Q: The target is ApaG, a Deinococcus protein annotated as a Co2+/Mg2+ efflux protein. The site is mostly β-strand, with adjoining loops and a little helix, and the binder is a nanobody.

Target sequence: MPRPAPPYQSAALPVRVTVHAQAHHLPQYSRPEGQCFAYVVRLENEDDQTWRLISRYWLITDSKGRCTEVEGEGVVGQQPLLAAGAVFVYDSFVTVPDAPARMAGHYIMENAWGERCQVEISAFRLVVDERLLN

Starting nanobody: QVQLVESGGGMVQPGGSLRLSCAASGFTFGLYSMSWVRRAPGKGPEWVSTISAFTGTTDYADSVKGRFTISRDNAKNTLYLQMNSLKPEDTALYYCAKIDNSAGRGYDYWGQGTQVTVSS

This is the structural model for those sequences.
């Protein structure tokens, strides 16, 4: 094999890493200019090989259709290594000018052979608690 | 202007205890996860402990687990590290580090550090 594989070469088996994310409104940190939400992410490696989280990508869409993109290495200062069956949980926050808003994205993961894959993050909503709005 | 000011370091004998403090200002402290990181002489930075912003979850490097306790007081904008059963290998400059965890980002600010020296 004379050529190196590209990062997202589709020769690998389907990757079984699942992502669940949930957001919570933080009224104490929210201002008229922007609404603040905590979100908790749970990654579970249901695959039989080890995957390292390399980078994250987020697309954040507010209620007026404004899009903000965020990308960078790792999450919360780490590139966690997920062995088979491992679970990794972290929390973070985001501020949006207008709610409700939507977050979706992906992680780039890498196995022991240097093969990379893209793990999708299903969209979740950033909503102000309706009971607090009356 | 973010400021992180560590204090509470000093010289102590093996088996002793110290409590480090980090006074934070210039940002909304309760939104951010916070870490302690140390740098021993001739070595690179070593992560010591993290306390999350929202879940209150704490995590520790294996080398300090059971001996060190991270905590925070959001009303006082202060991060703490209680260090017990100190060993000579704990000798290092200890930094308070702010994690910009907005959208899952990482470290963005560090204090000047407080020196901990463990020797007989």
């Amino acid at each position: 094999m004379p050529r190196p594989a590209p990062p997202y070469q589709s020769a690998a088996l389907p990757v079984r890493v699942t992502v669940h994310a949930q957001a919570h409104h933080l009224p104490q940190y929210s201002r008229p200019e922007g609404q603040c939400f905590a979100y908790v992410v749970r990654l579970e490696n249901e695959d039989d090989q080890t995957w390292r989280l390399i980078s994250r990508y987020w697309l954040i869409t507010d209620s007026k259709g404004r899009c903000t993109e965020v990308e960078g290495e790792g999450v919360v200062g780490q590139q966690p290594l997920l062995a088979a069956g491992a679970v990794f949980v972290y929390d973070s926050f985001v501020t949006v000018p207008d709610a409700p808003a939507r977050m979706a994205g992906h992680y780039i993961m890498e196995n022991a052979w240097g093969e990379r894959c893209q793990v999708e993050i299903s969209a979740f909503r950033l909503v102000v608690d309706e009971r607090l709005l009356n | 202007q973010v400021q992180l000011v560590e204090s509470g370091g000093g010289m102590v004998q093996p088996g002793g205890s110290l409590r480090l403090s980090c006074a934070a200002s210039g940002f909304t402290f309760g939104l951010y996860s916070m870490s302690w990181v140390r740098r021993a002489p001739g070595k690179g930075p070593e992560w010591v402990s993290t306390i999350s912003a929202f879940t209150g979850t704490t995590d520790y490097a294996d080398s300090v687990k059971g001996r060190f306790t991270i905590s925070r007081d959001n009303a006082k904008n202060t991060l703490y590290l209680q260090m017990n059963s100190l060993k000579p290998e704990d000798t290092a400059l200890y930094y308070c580090a702010k994690i910009d965890n907005s959208a899952g980002r990482g470290y963005d600010y560090w204090g000047q550090g407080t020196q901990v020296t463990v020797s007989s």

How should I read the comparisons?

A: Every structure is a model, and every verdict on binding is a prediction drawn from it, not a measurement. Each variant is built on and compared with the incumbent, the best design so far. Numbering is sequential along each chain and follows no antibody scheme. Replacements are always in the binder.

Q: What does G30→F do in CDR1?

A: The glycine only grazes target Y29. Predicted affinity falls, so the starting design stays. The new ring does rest against Y29, and the contacts leave the loss unexplained.

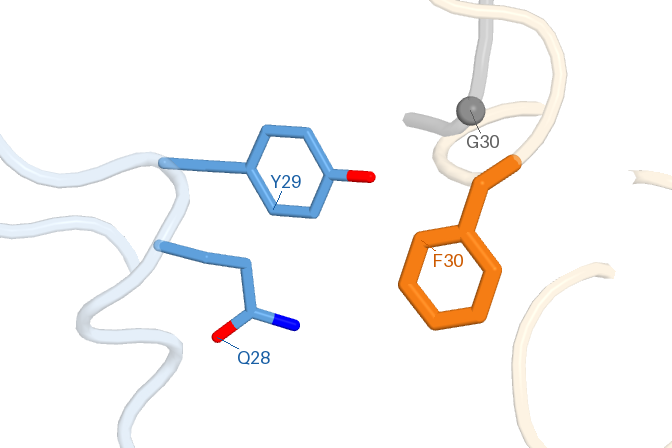
G30→F beside target Q28 and Y29, with the old residue gray, the new one orange and target residues blue. Dashes in these pictures mark polar contacts in a single prediction; only those that persist from model to model count as bonds in the text.

Q: What about F54→L + R105→K?

A: F54 in CDR2 lies against target L26, A38, D91, S92 and F93, while R105 in CDR3 touches the like-charged target R56. The pair is disfavored by the calculation. Leucine keeps only A38; lysine stays against R56 and adds a backbone hydrogen bond with target V76. Lost ring packing is a plausible cause, though neither replacement is isolated here.

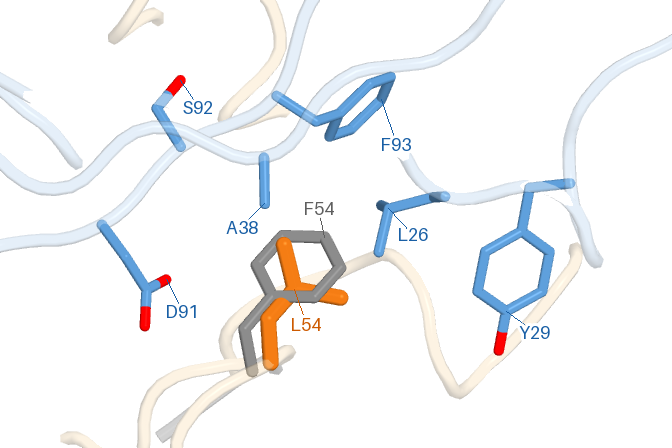
F54→L with target L26, Y29, A38, D91, S92 and F93.

Q: And G104→P, in CDR3?

A: The glycine backbone hydrogen-bonds to target Y39, R56, V76 and S92. Predicted affinity rises, and this variant becomes the incumbent. Proline trades those bonds for a backbone bond with target E73, and binder N101 stops packing against target F93. Proline restricts backbone motion, so it may hold the loop in a shape that suits the site.

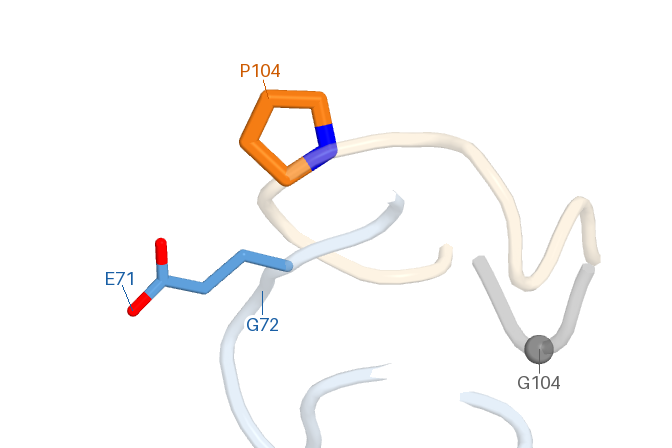
G104→P near target E71 and G72, with the old binder laid onto the new pose.

Q: How does Y32→L + S52→K fare?

A: Y32 in CDR1 leans on target F93, and S52 in CDR2 hydrogen-bonds to target D91. Predicted affinity falls sharply. The binder cannot be placed reliably, so there are no new contacts to interpret, and either replacement could be responsible.

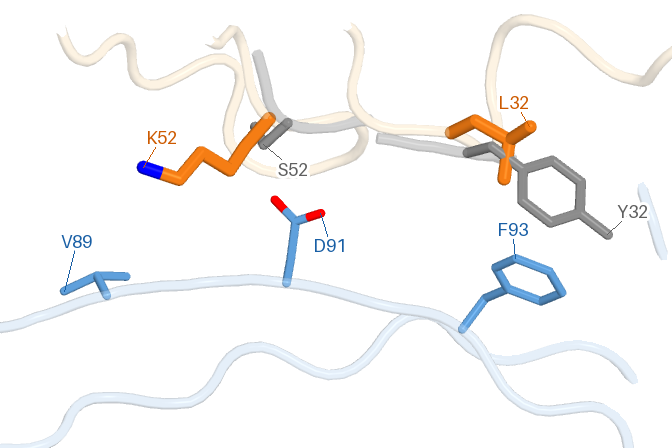
Y32→L + S52→K with target V89, D91 and F93.

Q: What happens with F54→W?

A: The phenylalanine covers target L26, A38, D91, S92 and F93, and its backbone bonds to D91. Predicted affinity is about unchanged, and F54 stays. Tryptophan gives up S92 and F93, reaches target H24 and keeps the rest. Elsewhere, binder L31 meets target C36 and binder R105 forms a salt bridge with target E73. One broad aromatic face seems able to stand in for another.

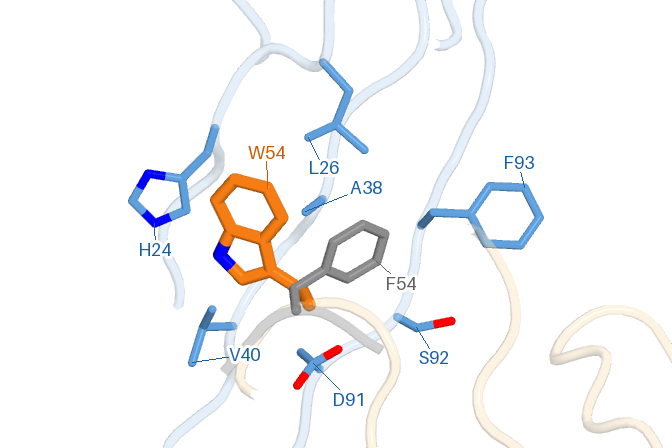
F54→W among target H24, L26, A38, V40, D91, S92 and F93.

Q: And F54→I, replacing that same ring and its contacts?

A: This is expected to reduce affinity. Isoleucine retains only target A38 and D91, including the backbone bond, and binder N101 loses its packing against target S92. The salt bridge from binder R105 to target E73 appears here too, but apparently cannot offset the poorer coverage by a smaller, branched side chain.

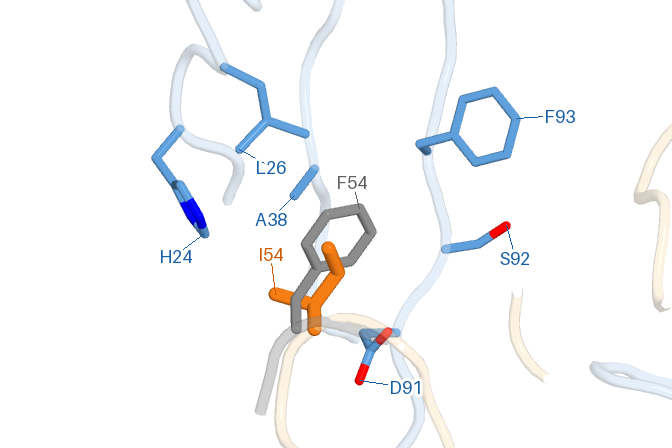
F54→I with target H24, L26, A38, D91, S92 and F93.

Q: What does S52→T do?

A: The serine hydrogen-bonds to target D91. Threonine is favored by the calculation and joins P104 in the incumbent. It keeps the bond and also packs against D91, while binder F54 exchanges target S92 and F93 for H24 and V40. The added methyl probably improves the fit without sacrificing the hydroxyl.

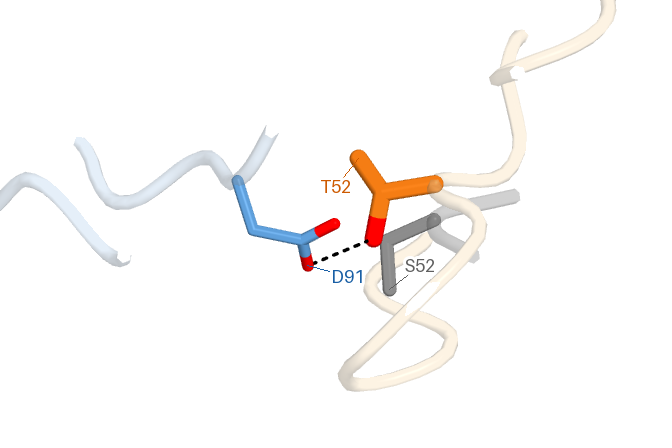
S52→T beside target D91.

Q: Then what about T52→R?

A: The threonine both touches and hydrogen-bonds to target D91. Predicted affinity falls, so T52 remains. Arginine lies against target Y90 and D91 but loses the hydrogen bond and makes no salt bridge, despite its opposite charge. A short hydroxyl side chain seems better placed to engage this aspartate.

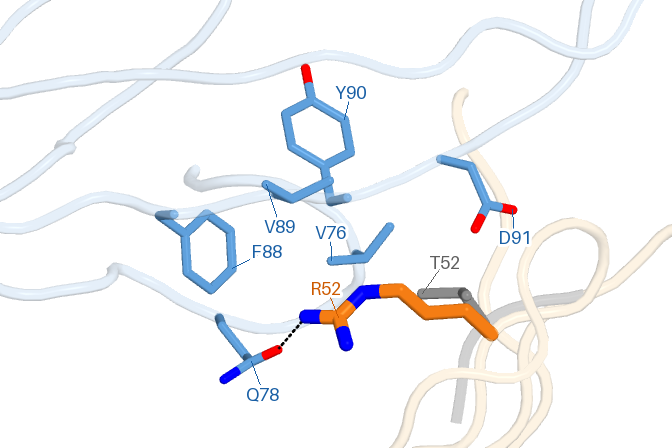
T52→R with target V76, Q78, F88, V89, Y90 and D91.

Q: How does F54→M compare?

A: The ring now spans target H24, L26, A38, V40 and D91. The calculation disfavors methionine. It keeps L26, A38 and D91, with the backbone bond, but misses H24 and V40. A slim, flexible chain presumably covers this patch less well than a flat ring.

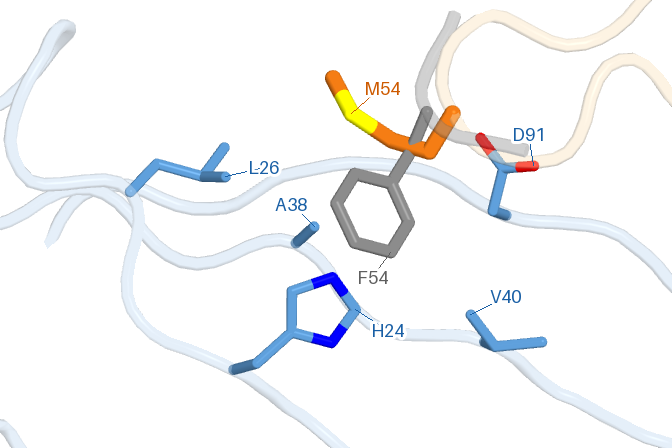
F54→M among target H24, L26, A38, V40 and D91.

Q: And F54→T, on the same patch?

A: Predicted affinity falls steeply. Only the packing against target A38 and the backbone bond to target D91 survive. Small, polar threonine likely leaves most of this largely nonpolar surface uncovered.

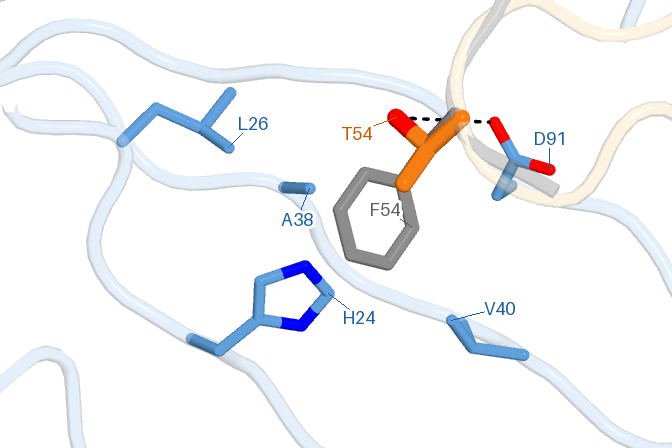
F54→T among target H24, L26, A38, V40 and D91.

Q: What comes of L31→E in CDR1?

A: The leucine nestles against target Y29, C36 and F93. Glutamate is expected to reduce affinity greatly, and no dependable bound arrangement emerges. The reason can only be inferred from the old contacts: burying a charge among hydrophobic side chains is usually costly.

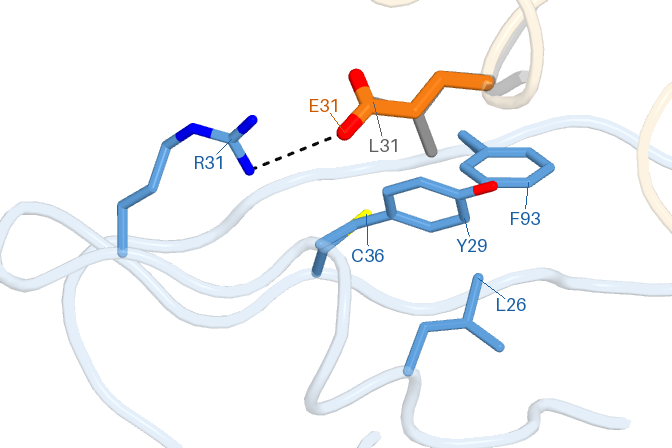
L31→E near target L26, Y29, R31, C36 and F93.

Q: What about R105→K alone?

A: In the incumbent, the arginine forms a salt bridge with target E73. Predicted affinity holds about level, and R105 stays. Lysine finds no consistent partner on the target, suggesting the bridge contributes little. This also points toward F54→L as the trouble in the earlier pair, although the background has since changed.

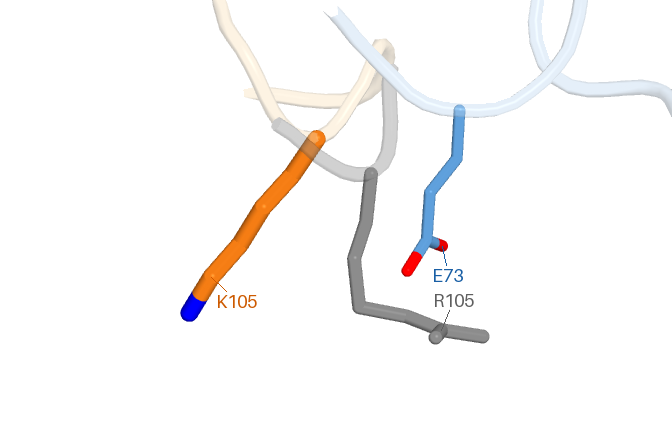
R105→K beside target E73.

Q: How does S33→R turn out?

A: This CDR1 serine just brushes target V76 and D91. The variant is strongly disfavored by the calculation. Arginine presses on V76, and the binder shifts. Framework W47 leaves target Q78, binder T52 stops packing against D91, and binder P104 touches target E73 but loses its backbone bond there. There is probably too little room for so long a side chain.

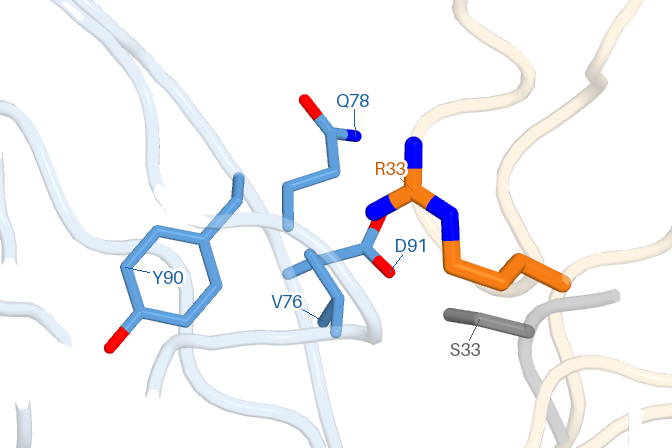
S33→R with target V76, Q78, Y90 and D91.

Q: And R105→Q, where the arginine pairs with target E73?

A: The calculation shows no clear preference, so the incumbent stands. Glutamine makes no lasting contact with the target. Even the positive charge appears dispensable, perhaps because water competes well for both partners of the bridge.

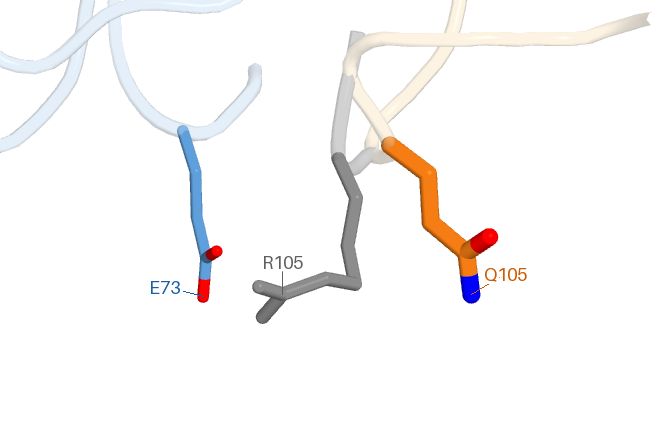
R105→Q beside target E73.

Q: What does T55→I + I99→V give?

A: T55 in CDR2 touches target D91 and hydrogen-bonds to it through both side chain and backbone; I99 in CDR3 sits against target V76. The pair is expected to enhance affinity, and both enter the incumbent.

I55 loses the side-chain bond but keeps the other D91 contacts and reaches target V40. V99 still meets V76, as binder S33 now does, and binder N101 gains packing against target R56. More nonpolar contact at 55 and less bulk at 99 may both help, but their shares cannot be separated.

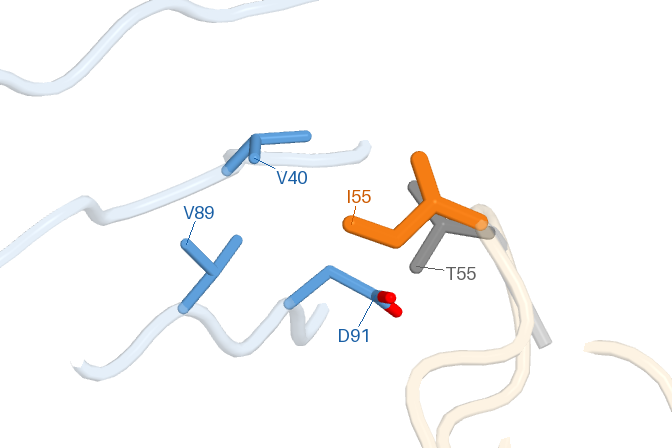
T55→I with target V40, V89 and D91.

Q: How about T57→Y + V99→M?

A: T57 in CDR2 scarcely reaches target V89, and V99 rests on target V76. Predicted affinity falls a long way. Tyrosine meets target F88 and methionine keeps V76, but binder F54 swaps target H24 and V40 for S92 and F93, and binder N101 loses its packing against target R56. Extra bulk at either position may disturb the surrounding fit.

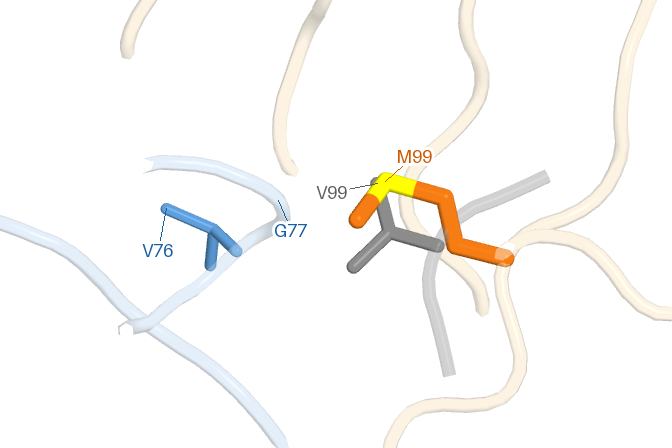
V99→M beside target V76 and G77.

Q: What happens with S33→L + N101→Y?

A: S33 touches target V76. N101 in CDR3 packs against target R56 and S92, bonds through its backbone to R56, and hydrogen-bonds to the backbone of V76. The calculation strongly disfavors the pair. Both new side chains contact only V76, and the binder moves. Its F54 gains target S92, but its L31, W47 and T52 lose target C36, Q78 and Y90, respectively. Crowding, lost hydrogen bonds or both could explain this.

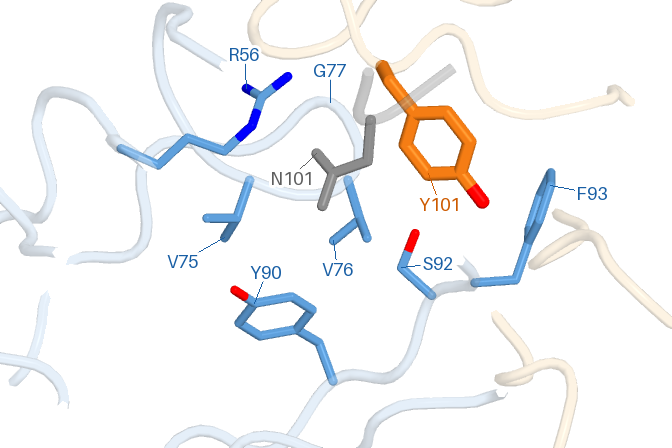
N101→Y with target R56, V75, V76, G77, Y90, S92 and F93.

Q: Which design comes out best overall?

A: The incumbent carrying S52→T + T55→I + I99→V + G104→P. Its predicted affinity is far above that of the start, and its interface is modelled with confidence.

Final nanobody: QVQLVESGGGMVQPGGSLRLSCAASGFTFGLYSMSWVRRAPGKGPEWVSTITAFIGTTDYADSVKGRFTISRDNAKNTLYLQMNSLKPEDTALYYCAKVDNSAPRGYDYWGQGTQVTVSS

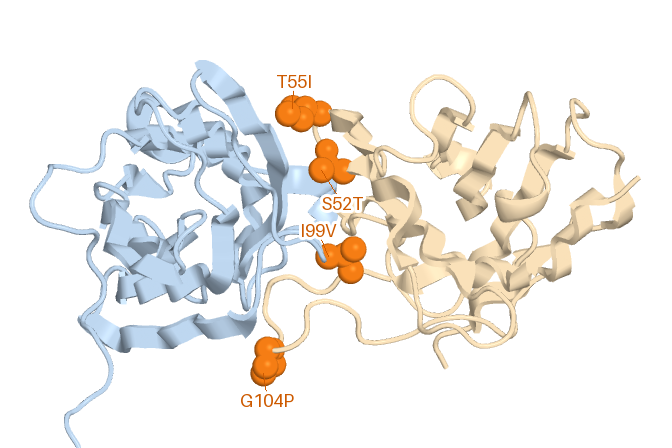
The final complex, with the target pale blue, the binder pale orange and side chains that differ from the start as orange spheres.

Q: So what does this target want from a binder?

A: In CDR2, the predictions favor an aromatic ring at 54 over the patch around target L26 and A38, with phenylalanine and tryptophan about equal. They favor threonine at 52, whose hydroxyl joins neighboring backbone groups in bonding to target D91. In CDR1, they favor hydrophobic L31 against target Y29, C36 and F93, and a small residue at 33 beside target V76.

In CDR3, proline is preferred to glycine at 104, and V99 is favored together with CDR2's I55. Binder Y32 and N101 look worth keeping, though each is replaced only in a pair. Position 105 tolerates lysine or glutamine.

The predictions argue against smaller, nonaromatic residues at 54, a negative charge at 31, long cations at 52, and bulk at 30, at 33, or at 57 and 99 together.